Researcher: The target is an IS1595 family transposase from Paenibacillus, possibly just one domain of it.

Target: METAAMSGDYESFCDRFASESACAAALFSAKWPAGFVCPRCSHTQAYALRCRRLLYECSGCGHQTSLLVGTVMEGSRTPLRKWFLAMFLISRPEKGTSAI

Starting minibinder: SKRKKVDKLFDKLQDLIEKKKKKMIKKGEVPEELEDIFKSGKIKKFLKKLKEQVKGIFSGENVSDAKVPLIILRLLMSGKPKKIVQEILEVVN

Folding the sequences together gives this model.
């Protein structure tokens, strides 16, 4: 087998974060590790609104909140996947960067 | 202070990231779909925003929202940035 390990690392990352929904799931788990919590009324049920980017509507009080509110990505038009991939590629070890 | 320490750590992180970015551009290693991000200063601006949100943790902001910047930092937990990111995460612990 050839040195597919380097390609495999990149391909494995792309497979995990192939879509906006996959990237959004990672952020969701960070923001709401025990599931959605409405910032207005603390209700734990919400509907995902597909007509607007990453918007949720609390089923208890009707408050609408975005996954991205209060985050570094708030107001950004750049897809989450591009940010995730960019950060991954930048942090990845590089051949030929050894001190000797 | 913790805010001052985070500032210094982020400056080091940004320097490493800018060097890696320039190297990738020079070597033609930037995927076509990411060229607009790499060649536009967006990464520098993004990291500056990330720094400000992490520093906001020390001013008593909502803890739930503050954890999302930490997920972004964890994406940088390999290669040369890893140690710096670990130090940042320990300061905000």
């Amino acid at each position: 087998m050839e040195t597919a390990a380097m390609s495999g690392d990149y391909e494995s990352f792309c497979d995990r974060f192939a879509s906006e929904s996959a990237c959004a799931a990672a952020l969701f788990s960070a923001k709401w590790p025990a599931g959605f919590v409405c910032p207005r009324c603390s209700h734990t049920q919400a509907y995902a609104l597909r007509c607007r980017r990453l918007l949720y509507e609390c089923s208890g009080c009707g408050h609408q909140t975005s996954l991205l509110v209060g985050t570094v990505m708030e107001g950004s038009r750049t897809p989450l996947r591009k940010w995730f991939l960019a950060m991954f590629l930048i942090s990845r070890p590089e051949k030929g960067t050894s001190a000797i | 202070s913790k805010r001052k320490k985070v500032d210094k750590l982020f400056d080091k992180l940004q320097d490493l990231i800018e060097k890696k970015k320039k190297k990738m551009i020079k070597k033609g290693e930037v995927p076509e779909e990411l060229e607009d991000i790499f060649k536009s200063g967006k990464i520098k601006k993004f990291l500056k925003k990330l720094k400000e949100q992490v520093k906001g943790i020390f001013s008593g902001e909502n803890v739930s929202d503050a954890k999302v910047p930490l997920i972004i930092l964890r994406l940088l937990m390999s290669g040369k940035p890893k140690k710096i990111v670990q130090e940042i995460l320990e300061v905000v612990n």

Where is the site?

Modeller: It spans the target helix from R81 to S91, the loops on either side, and a helical patch around A30. All structures and binding effects here come from computation, not measurement.

Researcher: The first step is K to D at position 80. Is that bad news for binding?

Modeller: No, the prediction is neutral. The binder's K80, in helix 5, only grazes target S91, and aspartate makes no lasting contact. The pose shifts, but the starting design remains the running best.

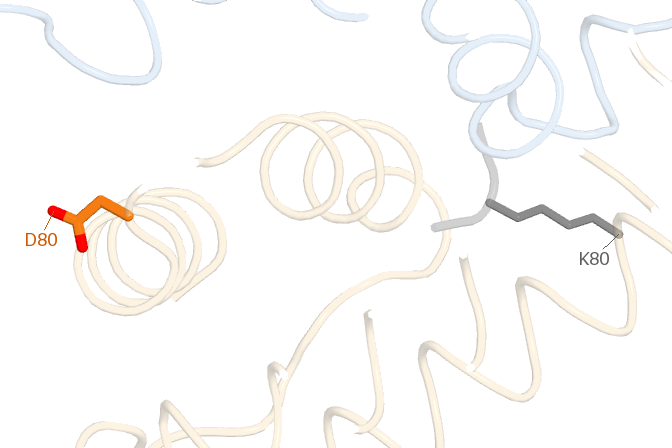
K to D at position 80, with no target residue near enough to draw; close-ups show old side chains gray, new ones orange and target residues blue. Dashes in these pictures mark polar contacts in a single prediction; the text counts only contacts that most of the models share.

Researcher: Sort E to R at position 33: stronger binder, weaker binder or no change?

Modeller: A much weaker binder, as predicted. In helix 2, E33 forms a salt bridge with target R81 and a backbone hydrogen bond to target K82. The variant has no reliable placement, plausibly because arginine turns attraction into repulsion.

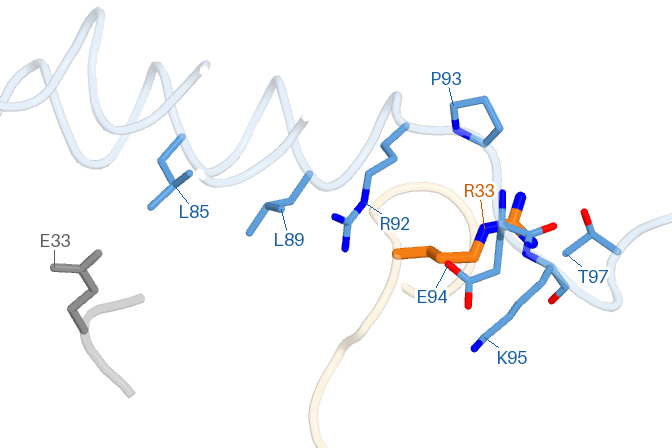
E to R at position 33, overlaid on the earlier pose, with target L85, L89 and R92.

Researcher: What's the verdict on F to Q at position 38?

Modeller: Very unfavourable, with far weaker predicted binding. This helix 2 ring lies against target A86 and I90. Polar glutamine probably covers that greasy surface poorly, and no convincing complex emerges.

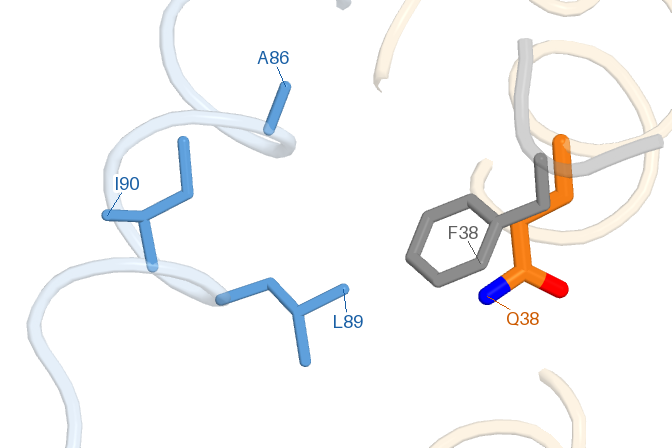
F to Q at position 38, with target A86, L89 and I90.

Researcher: True or false: L to D at position 34 would cost some binding.

Modeller: True, predicted binding drops. Leucine in helix 2 rests against target K82, L85 and A86. Aspartate keeps L85 and forms salt bridges with target R81 and K82, but loses A86 as the pose shifts. The charge pairs apparently cannot replace the hydrophobic fit.

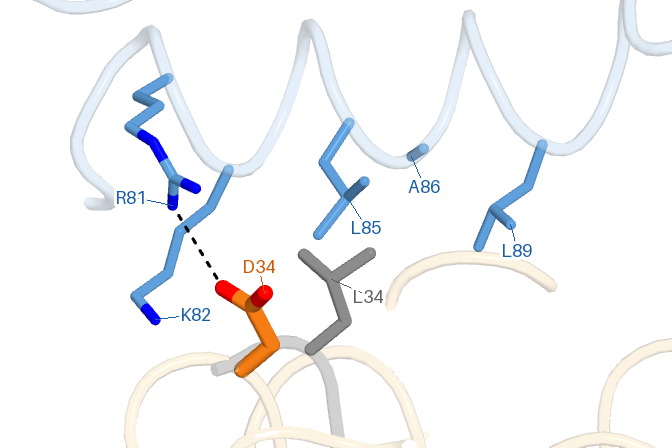
L to D at position 34, with target R81, K82, L85 and A86.

Researcher: Is I to G at position 43 bad news?

Modeller: Yes, modelled binding suffers badly, with no dependable pose. The helix 3 isoleucine touches target I90. Glycine removes that side chain and may also loosen the helix.

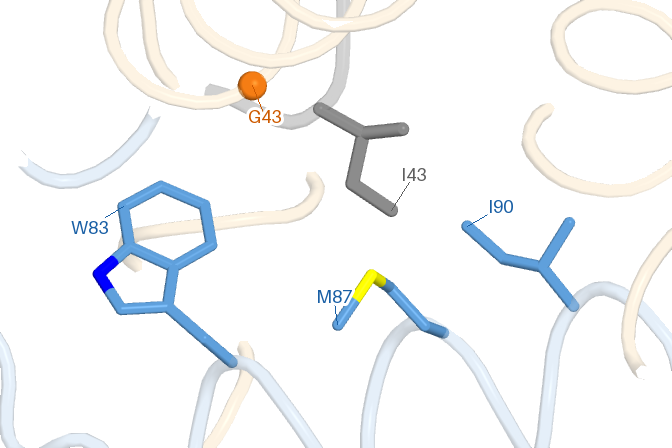
I to G at position 43, with target W83, M87 and I90.

Researcher: Stronger, weaker or unchanged with E to L at position 29, L to R at 34, K to F at 67 and L to K at 76?

Modeller: Far weaker in the prediction, and the binder's placement is uncertain. Loop residue E29 has no steady contact, and K67 in helix 4 only brushes target A30. Charges replace both L34 and the helix 4 L76, which meets target M87 and S91. Losing those leucines may explain it, but no edit is isolated.

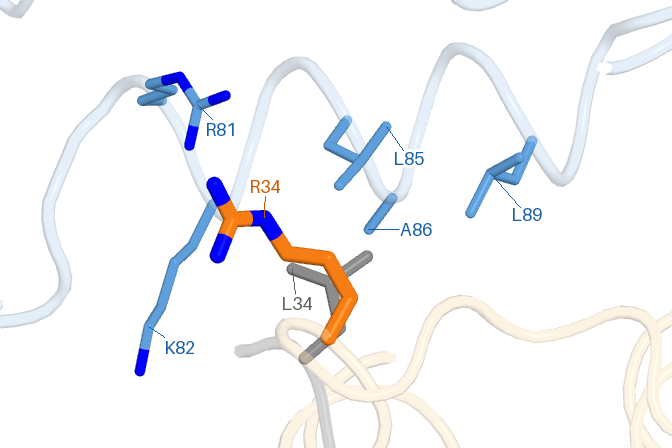
L to R at position 34, with target R81, K82 and L85.

Researcher: Your verdict on K to R at position 27?

Modeller: Neutral, with predicted binding about the same. Either positive side chain reaches from helix 1 to form a salt bridge with target E94. Lysine stays.

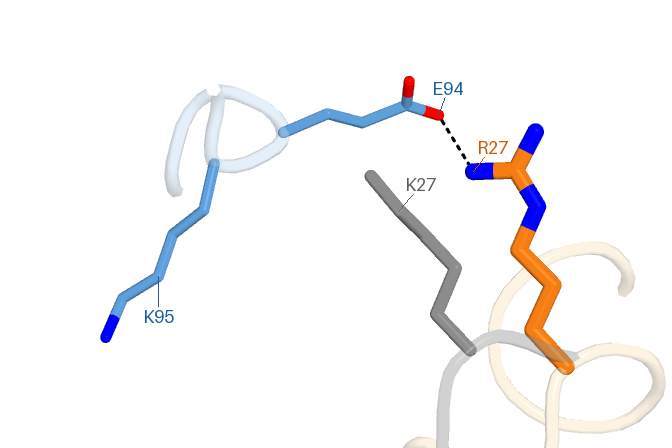
K to R at position 27, with target E94 and K95.

Researcher: True or false: I to K at position 17 would cost binding.

Modeller: True, the expected loss is large. I17, in helix 1, leans on target I90. Lysine gives no trustworthy pose, perhaps because its long, charged side chain suits that nonpolar spot poorly.

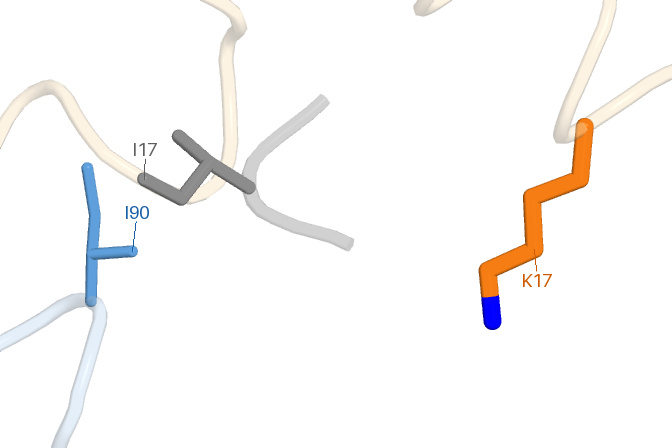
I to K at position 17, overlaid on the earlier pose, with target I90.

Researcher: Is K to P at position 27 bad news?

Modeller: Yes, predicted binding falls sharply, without a credible pose. Unlike arginine, proline cannot pair with target E94, and it may distort helix 1. The starting design is still the running best.

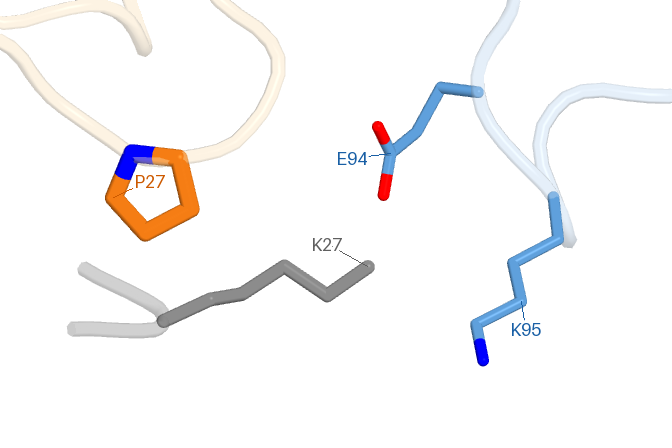
K to P at position 27, overlaid on the earlier pose, with target E94 and K95.

Researcher: Which bin for I to L at position 72: stronger, weaker or no change?

Modeller: A stronger predicted binder, and the new running best. The helix 4 isoleucine only skims target L27, V72, M73 and F84, whereas leucine settles against F84. Binder L73 also gains target M87, and binder L76 gains target F13. Some hydrogen bonds go, so better hydrophobic seating seems the likely benefit.

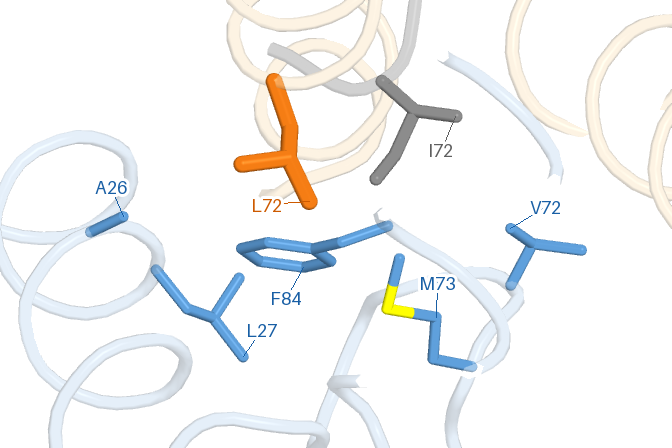
I to L at position 72, with target L27, V72, M73 and F84.

Researcher: What's the verdict on L to Y at position 76?

Modeller: Unfavourable, with weaker modelled binding. This helix 4 leucine now nestles among target F13, F17, F84 and M87. Tyrosine keeps the phenylalanines but loses M87, suggesting that a larger, more polar side chain fits less well.

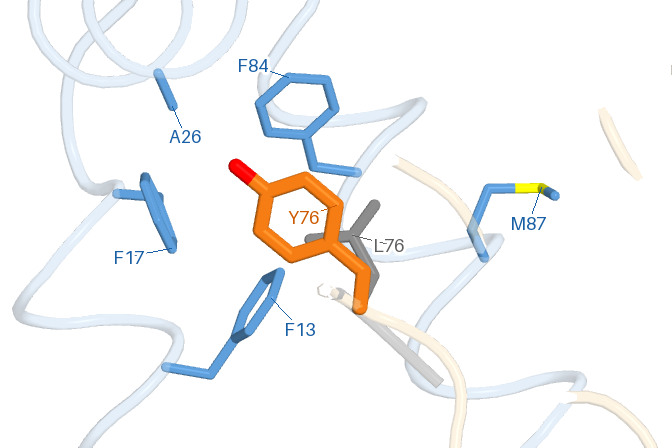
L to Y at position 76, with target F13, F17, F84 and M87.

Researcher: True or false: K to W at position 21 would cost binding.

Modeller: True, some predicted binding is lost. The helix 1 lysine touches target I90, presumably through its flexible carbon chain, while tryptophan finds no stable contact. Added bulk seems unhelpful here.

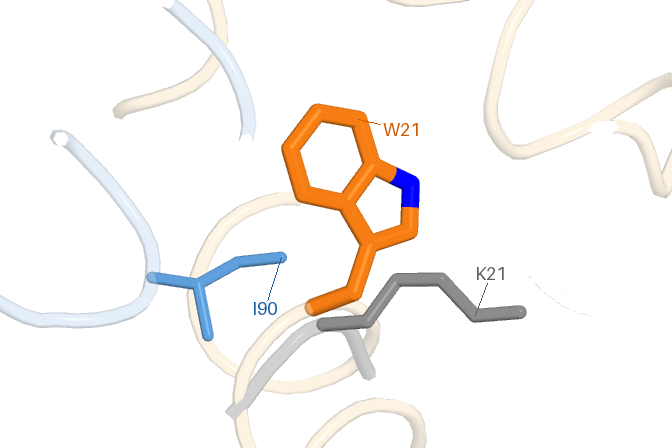
K to W at position 21, with target I90.

Researcher: Is S to Y at position 78 bad news?

Modeller: No, it's neutral in the prediction. This loop residue keeps its backbone hydrogen bond to target S91, and the ring adds contact with target R92 and P93. The contacts don't explain why that brings no gain. Serine stays.

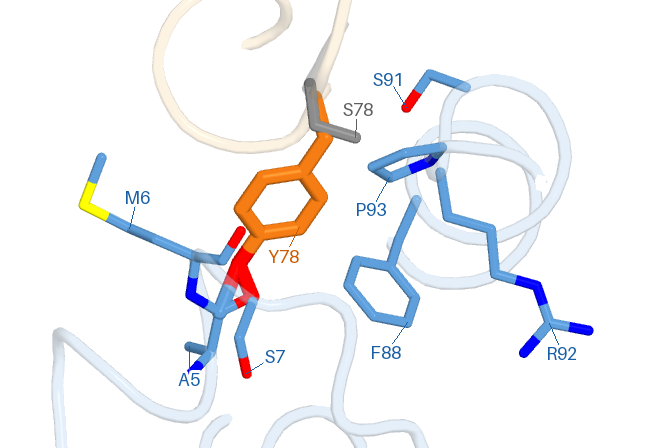
S to Y at position 78, with target S91, R92 and P93.

Researcher: Sort this set: P to Y at position 31, K to N at 42, K to F at 49 and L to I at 75.

Modeller: A much weaker predicted binder, with no settled pose. Beforehand, loop residue P31 touches target L89. In helix 3, K42 hydrogen-bonds to target T78 and touches W83, while K49 meets target V72. L75, in helix 4, grazes target R16, F17 and A26. Several contacts are at risk, so blame can't be assigned.

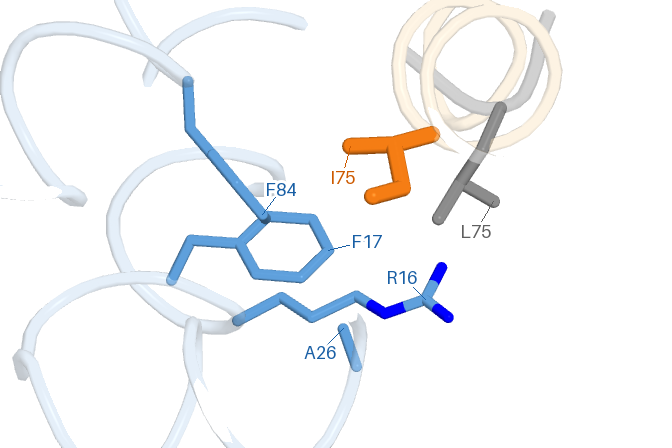
L to I at position 75, with target R16, F17 and A26.

Researcher: And the verdict on I to T at position 17, P to F at 69, L to I at 72 and L to E at 75?

Modeller: Favourable: predicted binding improves, and all four edits enter the running best. T17 still touches target I90. In helix 4, F69 keeps proline's contacts with target T71 and V72 and adds L27, L68 and M73. The restored I72 holds target F84 and adds A26, L27 and A30, so leucine's earlier advantage may depend on its neighbours. E75 turns a glancing contact into a salt bridge with target R16. Wider packing and charge pairing could both help, but neither is isolated.

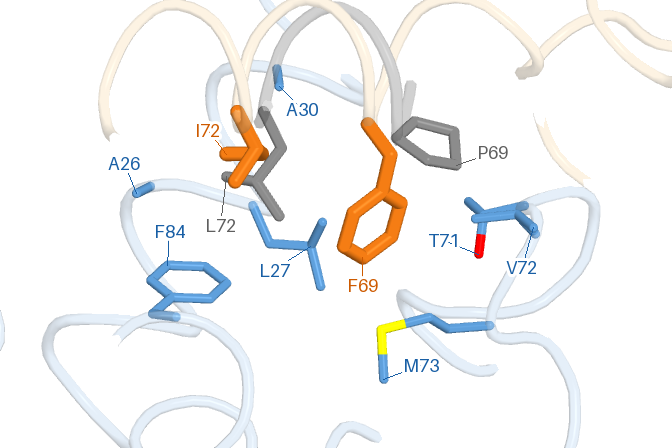
P to F at position 69 and L to I at 72, with target L27, V72, M73 and F84.

Researcher: True or false: E to D at position 33, L to W at 34, F to Y at 46 and L to I at 50 would together cost binding.

Modeller: True, and the computed loss is large. In helix 2, the shorter D33 loses the salt bridge to target R81, and W34 gains R81 but leaves target A86. In helix 3, Y46 keeps target V72, M73 and W83 and adds M87, while I50 loses target V72. The lost contacts may matter, though their separate effects are unknown.

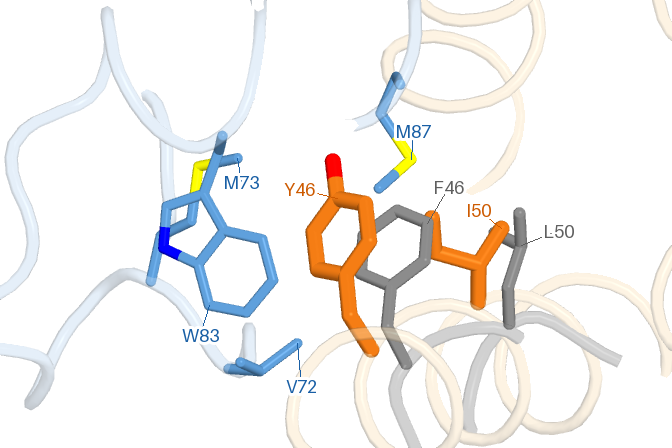
F to Y at position 46 and L to I at 50, with target V72, M73, W83 and M87.

Researcher: Is T back to I at position 17 bad news?

Modeller: No, predicted binding is about level, so threonine stays. Both compact, branched side chains touch target I90, which suggests that threonine did not drive the earlier gain.

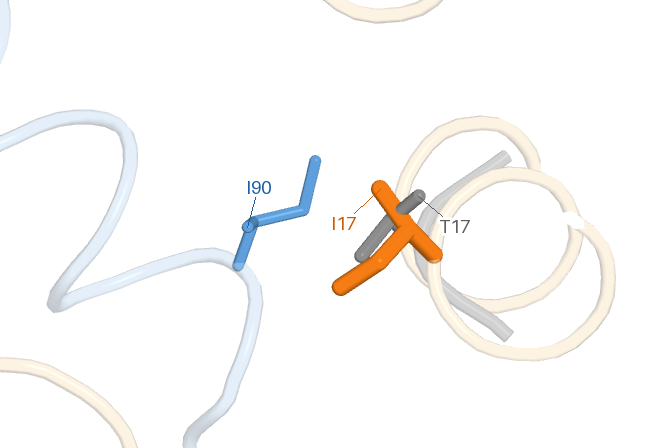
T to I at position 17, with target I90.

Researcher: Stronger, weaker or no change for I to W at position 43?

Modeller: Stronger in the prediction, so it becomes the running best. Isoleucine here touches target M87 and I90, and tryptophan extends from helix 3 to target W83 as well. Taken with the glycine result, this suggests the position rewards broad hydrophobic coverage.

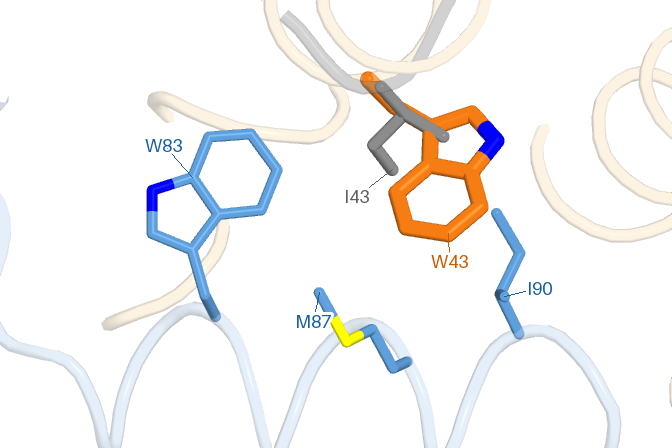
I to W at position 43, with target W83, M87 and I90.

Researcher: Which design is best overall?

Modeller: That one, carrying T17, W43, F69 and E75. Its predicted binding is far better than the start's, with a confidently modelled interface.

Final design: SKRKKVDKLFDKLQDLTEKKKKKMIKKGEVPEELEDIFKSGKWKKFLKKLKEQVKGIFSGENVSDAKVFLIILRELMSGKPKKIVQEILEVVN

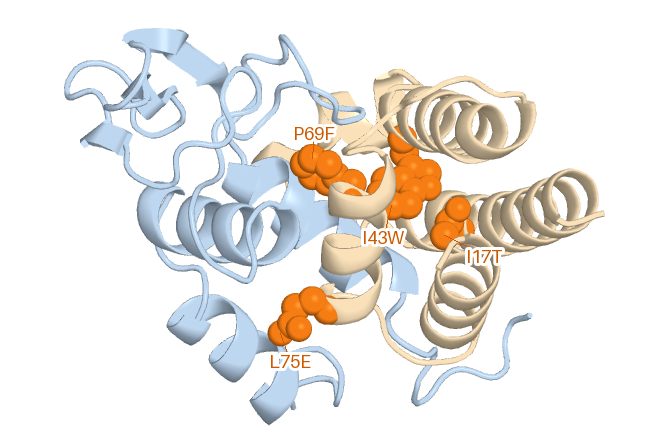
The final complex, with the target pale blue, the binder pale orange and side chains that differ from the start as orange spheres.

Researcher: What does this target want from a binder?

Modeller: The predictions favor hydrophobic cover along the target helix from W83 to I90: leucine at binder position 34, phenylalanine at 38, tryptophan at 43 and a compact residue at 17. Binder F46, F69, I72 and L76 extend that cover across target V72, M73, L27 and F84, though F69's support comes only from a combined edit.

Around this core they favor complementary charges: binder E33 for target R81, lysine or arginine at 27 for target E94, and possibly E75 for target R16. Positions 78 and 80 tolerate the edits tried. They disfavor charged or polar replacements at 34 and 38, lysine at 17, arginine at 33, glycine at 43, proline at 27, and bulky rings at 21 and 76.